The target is a bacterial HTH cro/C1-type domain-containing protein.

Target sequence: MSLTPAQCRAARGLVNWSQTRLAEEAGVSRATVTSFEAEKRVPIGNNLDAIRSALEAAGVEFIPENGGGAGVRSKH

Starting binder sequence: SINIKEIFKNLSKDASDKEIQKIVDKILEEIKKDPVAMAEQFMAAKPGTKASKKVNNKLDEMIDADPELSELFDKAQKEVILKNQ

The predicted pose of the binder on its target:
């Protein structure tokens, strides 16, 4: 499943992570996170999945487009 | 052609930077040959070790540094994502 730059920025905000912290938790370079959130380039698929998985492991739930835009929320 | 899952499985966790760069260069050549097939493999191949993560990260760095390759692979990844919806 995809992850948008906006979802990534919002998810980081929910868990109060820096881009550096997200990169460390996902095992990707900070430049990859920075470039993605700046909408410069989408990472290769398994790095994008690693970013999404790190945020999910931190307690973020990603909400797909379904009548509204894609979103994020905290898991309960 | 190459199999990313097998490369990650067989790569020593203590692989040298030189060995890692050789693998990265080979993968970049394969991306240029068949970017859609490679994009499909990257959707499924999870790097599990420090060495395989280094390969994956160097790939992103080198693709990012090459505008023509970035555009080629971006198109391929979009095609795979749409196909998998």
């Amino acid at each position: 499943m995809s992850l948008t730059p906006a979802q990534c920025r919002a998810a980081r905000g929910l868990v109060n992570w820096s881009q550096t912290r997200l990169a460390e938790e996902a095992g990707v370079s900070r430049a990859t996170v920075t470039s993605f959130e700046a909408e410069k380039r989408v990472p290769i698929g398994n790095n994008l999945d690693a970013i999404r998985s790190a945020l999910e492991a931190a307690g973020v739930e990603f909400i797909p487009e379904n009548g509204g835009g894609a979103g994020v929320r905290s898991k309960h | 052609s190459i199999n990313i899952k097998e490369i990650f499985k067989n790569l020593s966790k203590d692989a040298s930077d030189k060995e890692i760069q050789k693998i990265v260069d080979k993968i970049l050549e394969e991306i240029k040959k068949d970017p859609v097939a490679m994009a499909e493999q990257f959707m499924a191949a999870k790097p599990g070790t420090k060495a395989s993560k280094k390969v994956n990260n160097k790939l992103d760095e080198m693709i990012d540094a090459d505008p023509e390759l970035s555009e080629l692979f971006d198109k391929a990844q979009k095609e795979v994502i749409l196909k998998n919806q």

All structures and outcomes here are computed predictions, untested by experiment.

Trial 1. With Ala65→Lys/Asp74→Ser, does the binder hold the target any differently?

Result: Yes, its predicted hold weakens, so the starting design stays. Binder position 65 makes no lasting contact either way, while position 74 still grazes target Arg41 but leaves target Val42. These small shifts do not explain the loss.

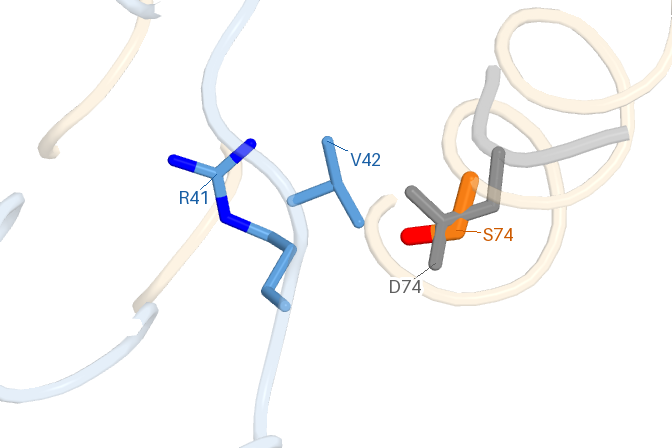
Asp74→Ser near target Arg41 and Val42, with the old side chain gray, the new one orange and target residues blue. Here and below, any dashes link polar atoms that lie close in one sampled model; a bond that most other predictions lack is treated as absent in the text.

Trial 2. Could Phe42→Gln/Gln77→Ile weaken the interaction?

Result: Yes, it is predicted to weaken greatly. No reliable bound arrangement emerges. The binder's Phe42 had rested against target Ile44, and its Gln77 had hydrogen-bonded to the backbone of target Pro43 and Gly45, which an isoleucine side chain cannot do.

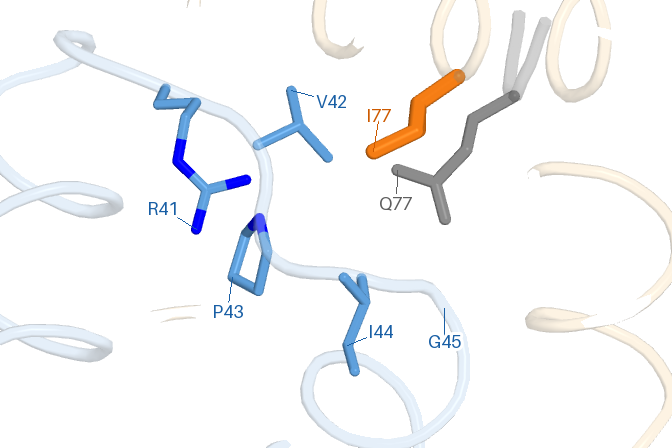
Gln77→Ile beside the target loop from Arg41 to Gly45.

Trial 3. Is Phe8→Leu/Asn56→Gln/Phe73→Tyr bad news for binding?

Result: Yes, predicted binding suffers badly. The binder's placement becomes uncertain. Longer glutamine may disturb Asn56's hydrogen bonds to target Asn46 and Asn47, or tyrosine's hydroxyl may fit poorly beside target Ile44.

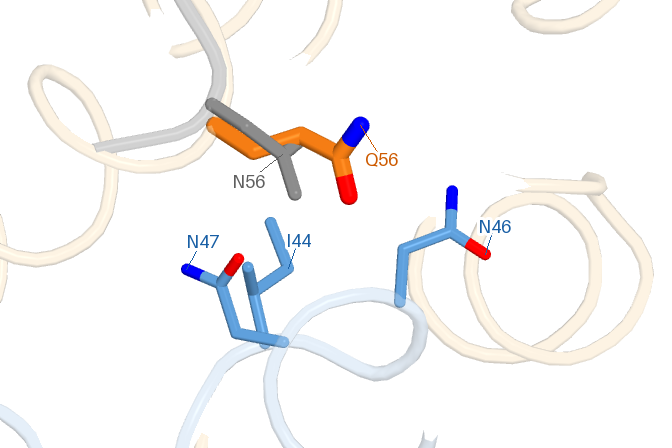
Asn56→Gln near target Ile44, Asn46 and Asn47.

Trial 4. Does Phe42→Leu/Asp60→Thr/Ser70→Ala at least match the best design so far?

Result: No, it is predicted to fall far short. No dependable complex appears. Threonine lacks the charge behind Asp60's salt bridge to target Arg41, one plausible cause among the three substitutions.

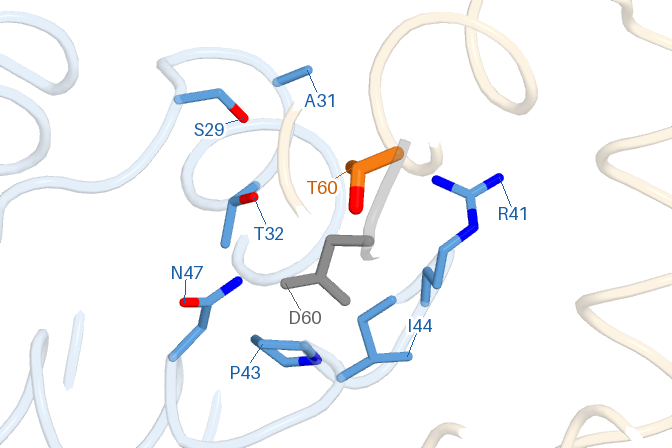
Asp60→Thr amid target residues including Arg41, Ile44 and Asn47.

Trial 5. Does swapping in Asn57→Phe/Gln77→Val alter the binder's grip?

Result: Yes, the modelled grip is far weaker. Phe57 lies against target Gly27 through Ser29, and Val77 against target Val42. Both positions lose their hydrogen bonds, as do two binder backbone sites facing target Asn46, and the new packing apparently cannot compensate.

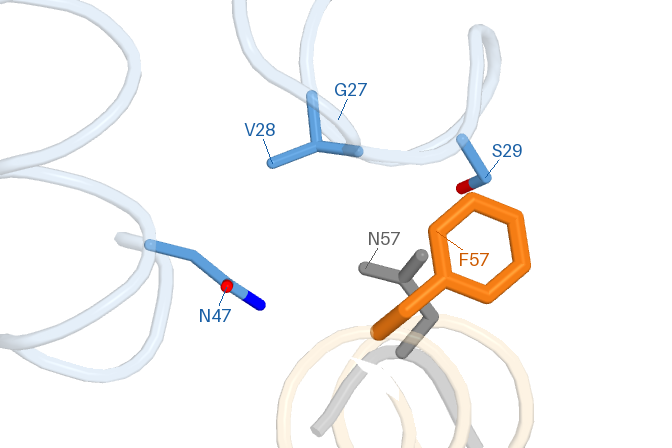
Asn57→Phe near target Gly27, Val28, Ser29 and Asn47.

Trial 6. Might Phe8→Met/Asp60→Glu/Asp74→Asn weaken binding?

Result: Yes, a large drop is expected. Glu60 keeps the salt bridge to target Arg41 but leaves target Pro43, and binder Ile63 no longer rests on that arginine. Glutamate's extra carbon may shift the fit despite preserving charge.

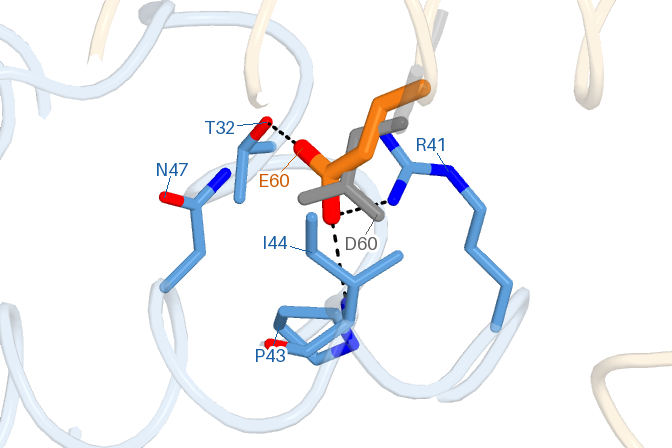
Asp60→Glu near target Thr32, Arg41, Pro43 and Ile44.

Trial 7. Does Lys53→Ile/Ile63→Gln/Phe73→Tyr spell trouble?

Result: Yes, computed binding suffers severely. Polar Gln63 only brushes target Arg41, where isoleucine sat closely, and binder Asn57 loses its hydrogen bond to target Gly27. Either loss could contribute, while Tyr73 retains contact with target Ile44.

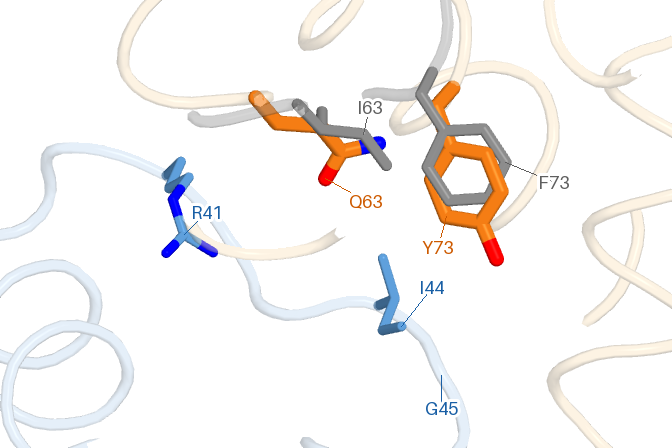
Ile63→Gln/Phe73→Tyr near target Arg41, Ile44 and Gly45.

Trial 8. Is Lys53→Asn/Asn57→Asp/Asp60→Glu as good as the best design so far?

Result: No, its prediction is far poorer. Asn53 gains a hydrogen bond to target Gly27, and Asp57 switches its bonds to target Ser29 and Thr32. Glu60, however, loses the salt bridge to target Arg41, which may matter more.

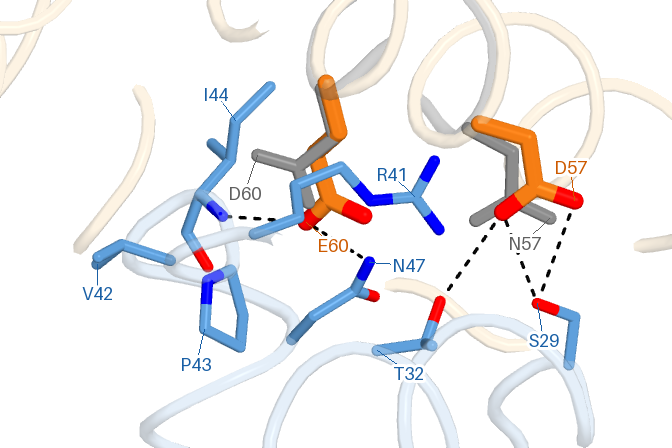
Asn57→Asp/Asp60→Glu near target Ser29, Thr32 and Arg41, with the old binder overlaid on the new pose.

Trial 9. With Met43→Leu/Lys53→His/Asp60→Val, does the hold change?

Result: Yes, the predicted hold drops sharply. The binder cannot be placed reliably. Valine's side chain offers neither charge nor hydrogen bonds, so it probably cannot replace Asp60 against target Arg41, Ile44 and Asn47.

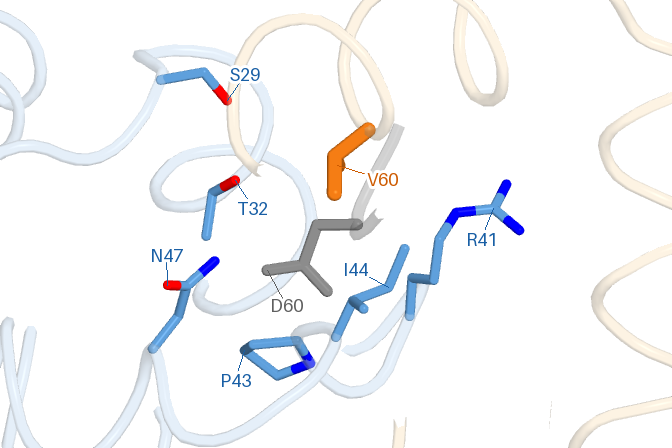
Asp60→Val near target Arg41, Pro43, Ile44 and Asn47.

Trial 10. Could Asn56→Ser/Asp74→Tyr loosen the complex?

Result: Yes, it is expected to loosen greatly. Smaller Ser56 still hydrogen-bonds but gives up packing against target Ile44 and Asn47. Bulky Tyr74 reaches target Val42, perhaps displacing binder Gln77, which loses its contacts with target Ile44 and Gly45.

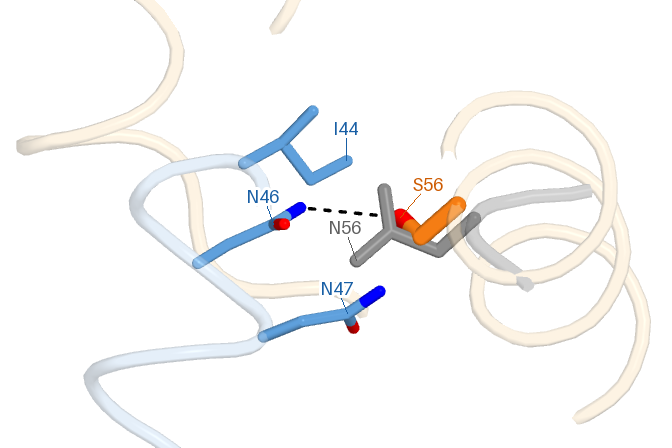
Asn56→Ser beside target Ile44, Asn46 and Asn47.

Trial 11. Is Asn56→Asp/Asp74→Ser bad for binding?

Result: No, predicted binding rises, and both substitutions carry forward. Asp56 and Ser74 hydrogen-bond to the backbone of target Asn46 and Lys40, respectively, and binder Lys53 reaches target Ala26 and Gly27. These gains seem to outweigh other contacts lost at target Asn46. Ser74 also appears in the unsuccessful first trial, so it guarantees nothing alone.

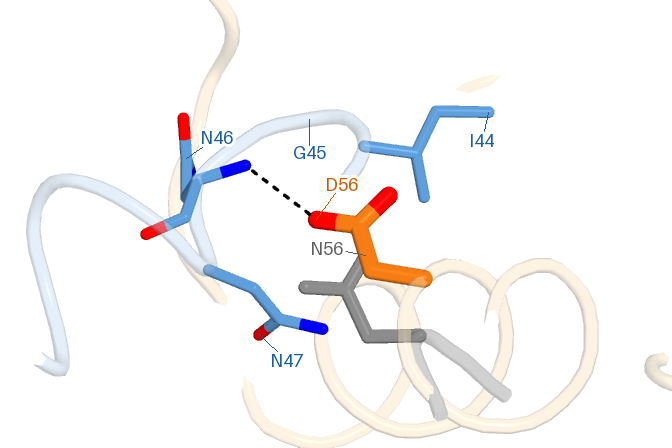
Asn56→Asp beside target Ile44 through Asn47.

Trial 12. Does adding Lys18→Glu/Met43→Lys/Lys53→Glu meet the standard of the best design so far?

Result: No, it is modelled as far worse. Glu53 merely grazes target Asn46, surrendering lysine's contacts with target Ala26, Gly27 and Asn47. That is a plausible cause, since binder positions 18 and 43 make no stable contact before or after.

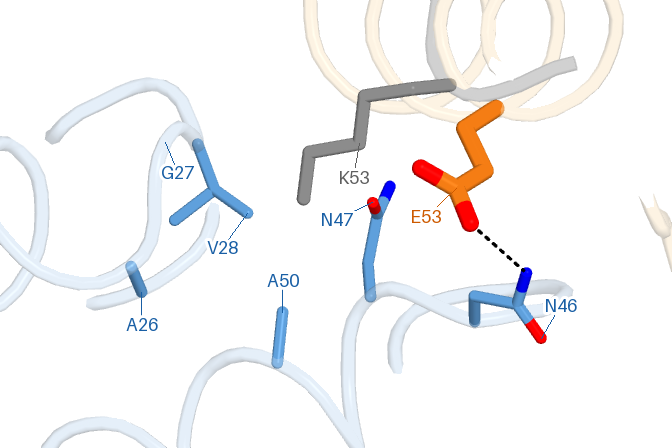
Lys53→Glu near target Ala26, Gly27, Asn46 and Asn47.

Trial 13. Does Pro47→Thr/Asp60→Gln/Phe73→Leu change how well the binder holds on?

Result: Yes, the expected hold is much weaker. No trustworthy arrangement is found. Neutral glutamine cannot form Asp60's salt bridge to target Arg41, and leucine may cover target Ile44 less well than Phe73.

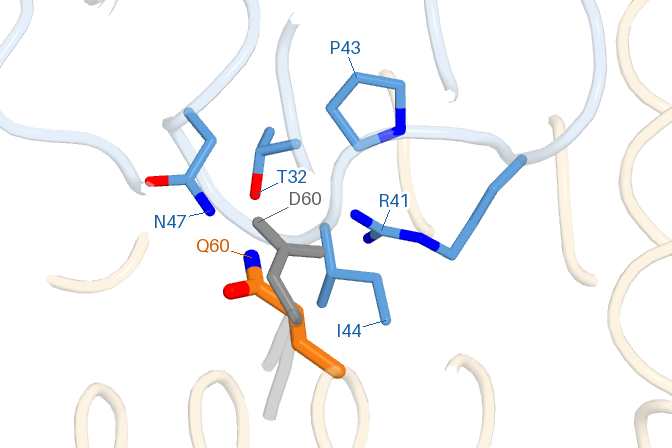
Asp60→Gln near target Arg41, Pro43, Ile44 and Asn47.

Trial 14. Could Phe42→Val/Asp56→Tyr/Asn57→Leu weaken the interaction?

Result: Unlikely; it is predicted to strengthen, and all three carry forward. Val42 keeps contact with target Ile44, Tyr56 lies against target Ile44 and Asn46, and Leu57 trades hydrogen bonds for packing against target Val28. Binder Glu61 and Asp64 also settle against target Ser29 and Thr32. Broader packing may explain the gain, though no substitution is isolated.

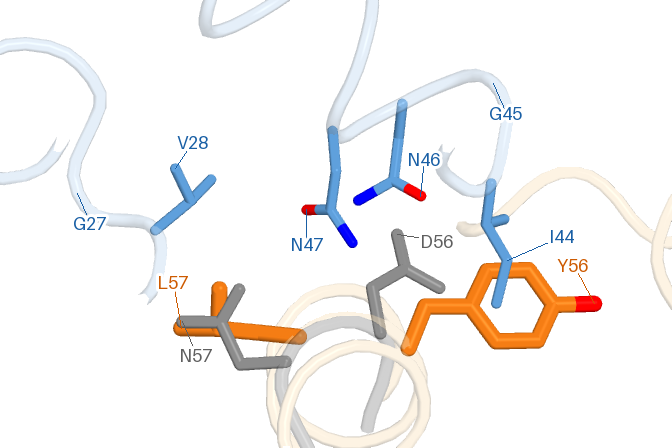
Asp56→Tyr/Asn57→Leu near target Val28, Ile44, Asn46 and Asn47.

Trial 15. Is Leu59→Val/Ser70→Asp bad news?

Result: Yes, predicted binding suffers heavily. Val59 still touches target Ile44, and Asp70 adds a salt bridge to target Arg41. Yet binder Gln77 loses its hydrogen bond to that arginine, and binder Ser74 its bond to target Lys40, suggesting the added charge disrupts an existing network.

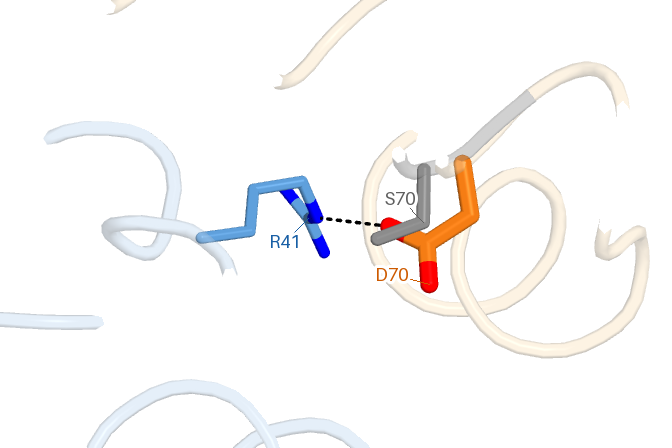
Ser70→Asp beside target Arg41.

Trial 16. Does Val42→Phe/Lys53→Asp keep up with the best design so far?

Result: No, it is computed to fall far behind. Restored Phe42 contacts target Ile44, as valine does. Asp53 engages target Asn46, while binder Pro47 and Tyr56 lose their packing there. Either the larger ring or the new aspartate could be shifting Tyr56.

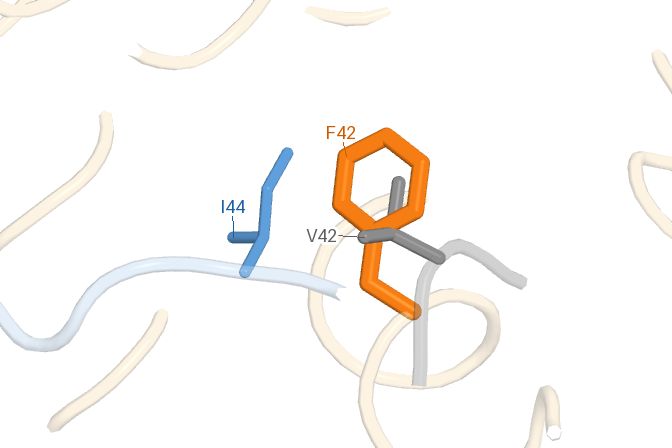
Val42→Phe beside target Ile44.

Trial 17. With Asp60→Glu/Asp64→Glu/Ser74→Lys, is the grip any different?

Result: Yes, the predicted grip is far weaker. The bound position is unresolved. Both binder aspartates had formed salt bridges with target Arg41, and lengthening them may spoil that geometry. Lys74 could also repel target Lys40 and Arg41.

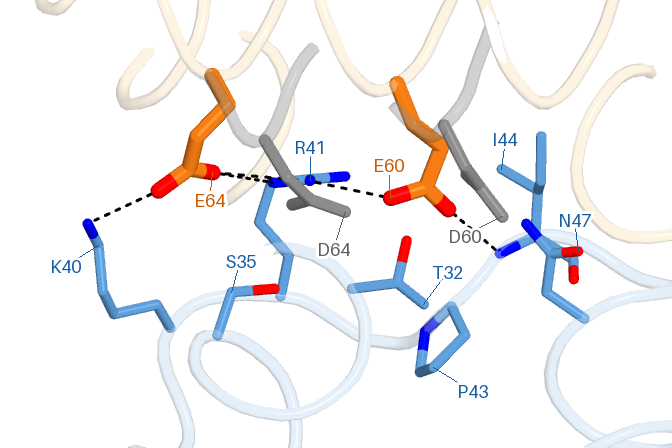
Asp60→Glu/Asp64→Glu near target Thr32, Lys40, Arg41 and Ile44.

Trial 18. Might Glu61→Asp/Asp64→Asn weaken binding?

Result: Yes, weaker binding is predicted. Asp61 hydrogen-bonds to target Ser29, while Asn64 replaces a salt bridge to target Arg41 with a hydrogen bond. The missing charge may contribute, as may binder Ser74's lost bond to target Lys40.

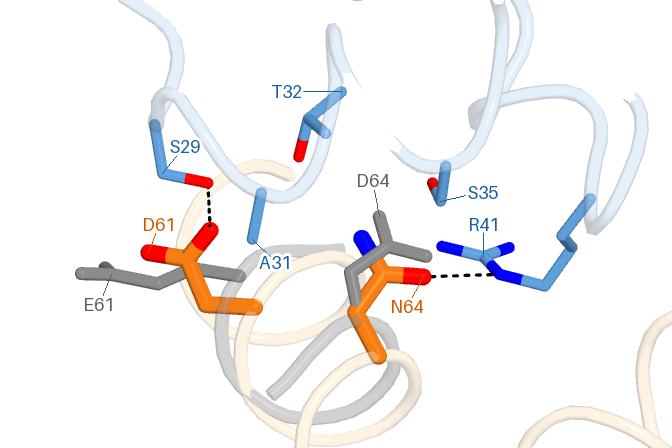
Glu61→Asp/Asp64→Asn near target Ser29, Thr32 and Arg41.

The best design overall comes from trial 14. It carries Phe42→Val/Asn56→Tyr/Asn57→Leu/Asp74→Ser, has a confidently modelled interface and is predicted to bind far better than the start.

Final binder sequence: SINIKEIFKNLSKDASDKEIQKIVDKILEEIKKDPVAMAEQVMAAKPGTKASKKVYLKLDEMIDADPELSELFSKAQKEVILKNQ

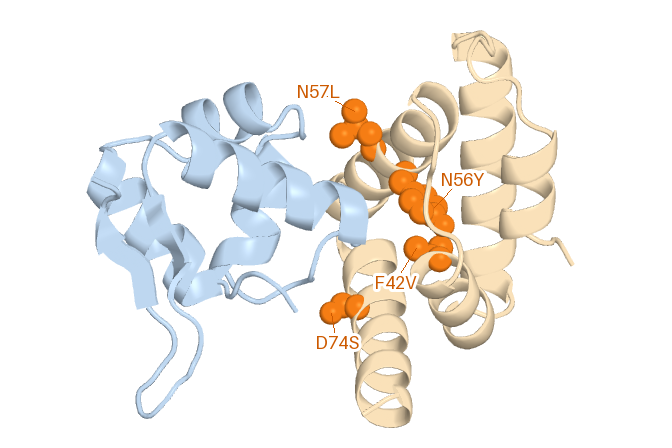
The final complex, with the target pale blue, the binder pale orange and side chains that differ from the start as orange spheres.

The predictions favor short acidic side chains at binder positions 60 and 64, both paired with target Arg41. Asp60 also hydrogen-bonds to target Asn47 and the backbone of target Ile44. Every variant replacing it fares far worse, even with glutamate, although each carries other substitutions too.

Around this polar center, they favor close packing: binder Val42, Tyr56 and Leu59 against target Ile44, binder Leu57 against target Val28, and binder Ile63 along target Arg41. The binder's neutral, polar Ser74 and Gln77 suit the exposed backbone of target Lys40 and Val42.

Judging from combined substitutions, the binder should avoid longer or neutral replacements for the two aspartates, nonpolar side chains at 77, and acids at 53 or 70. A new contact that displaces established ones does not reliably improve predicted binding.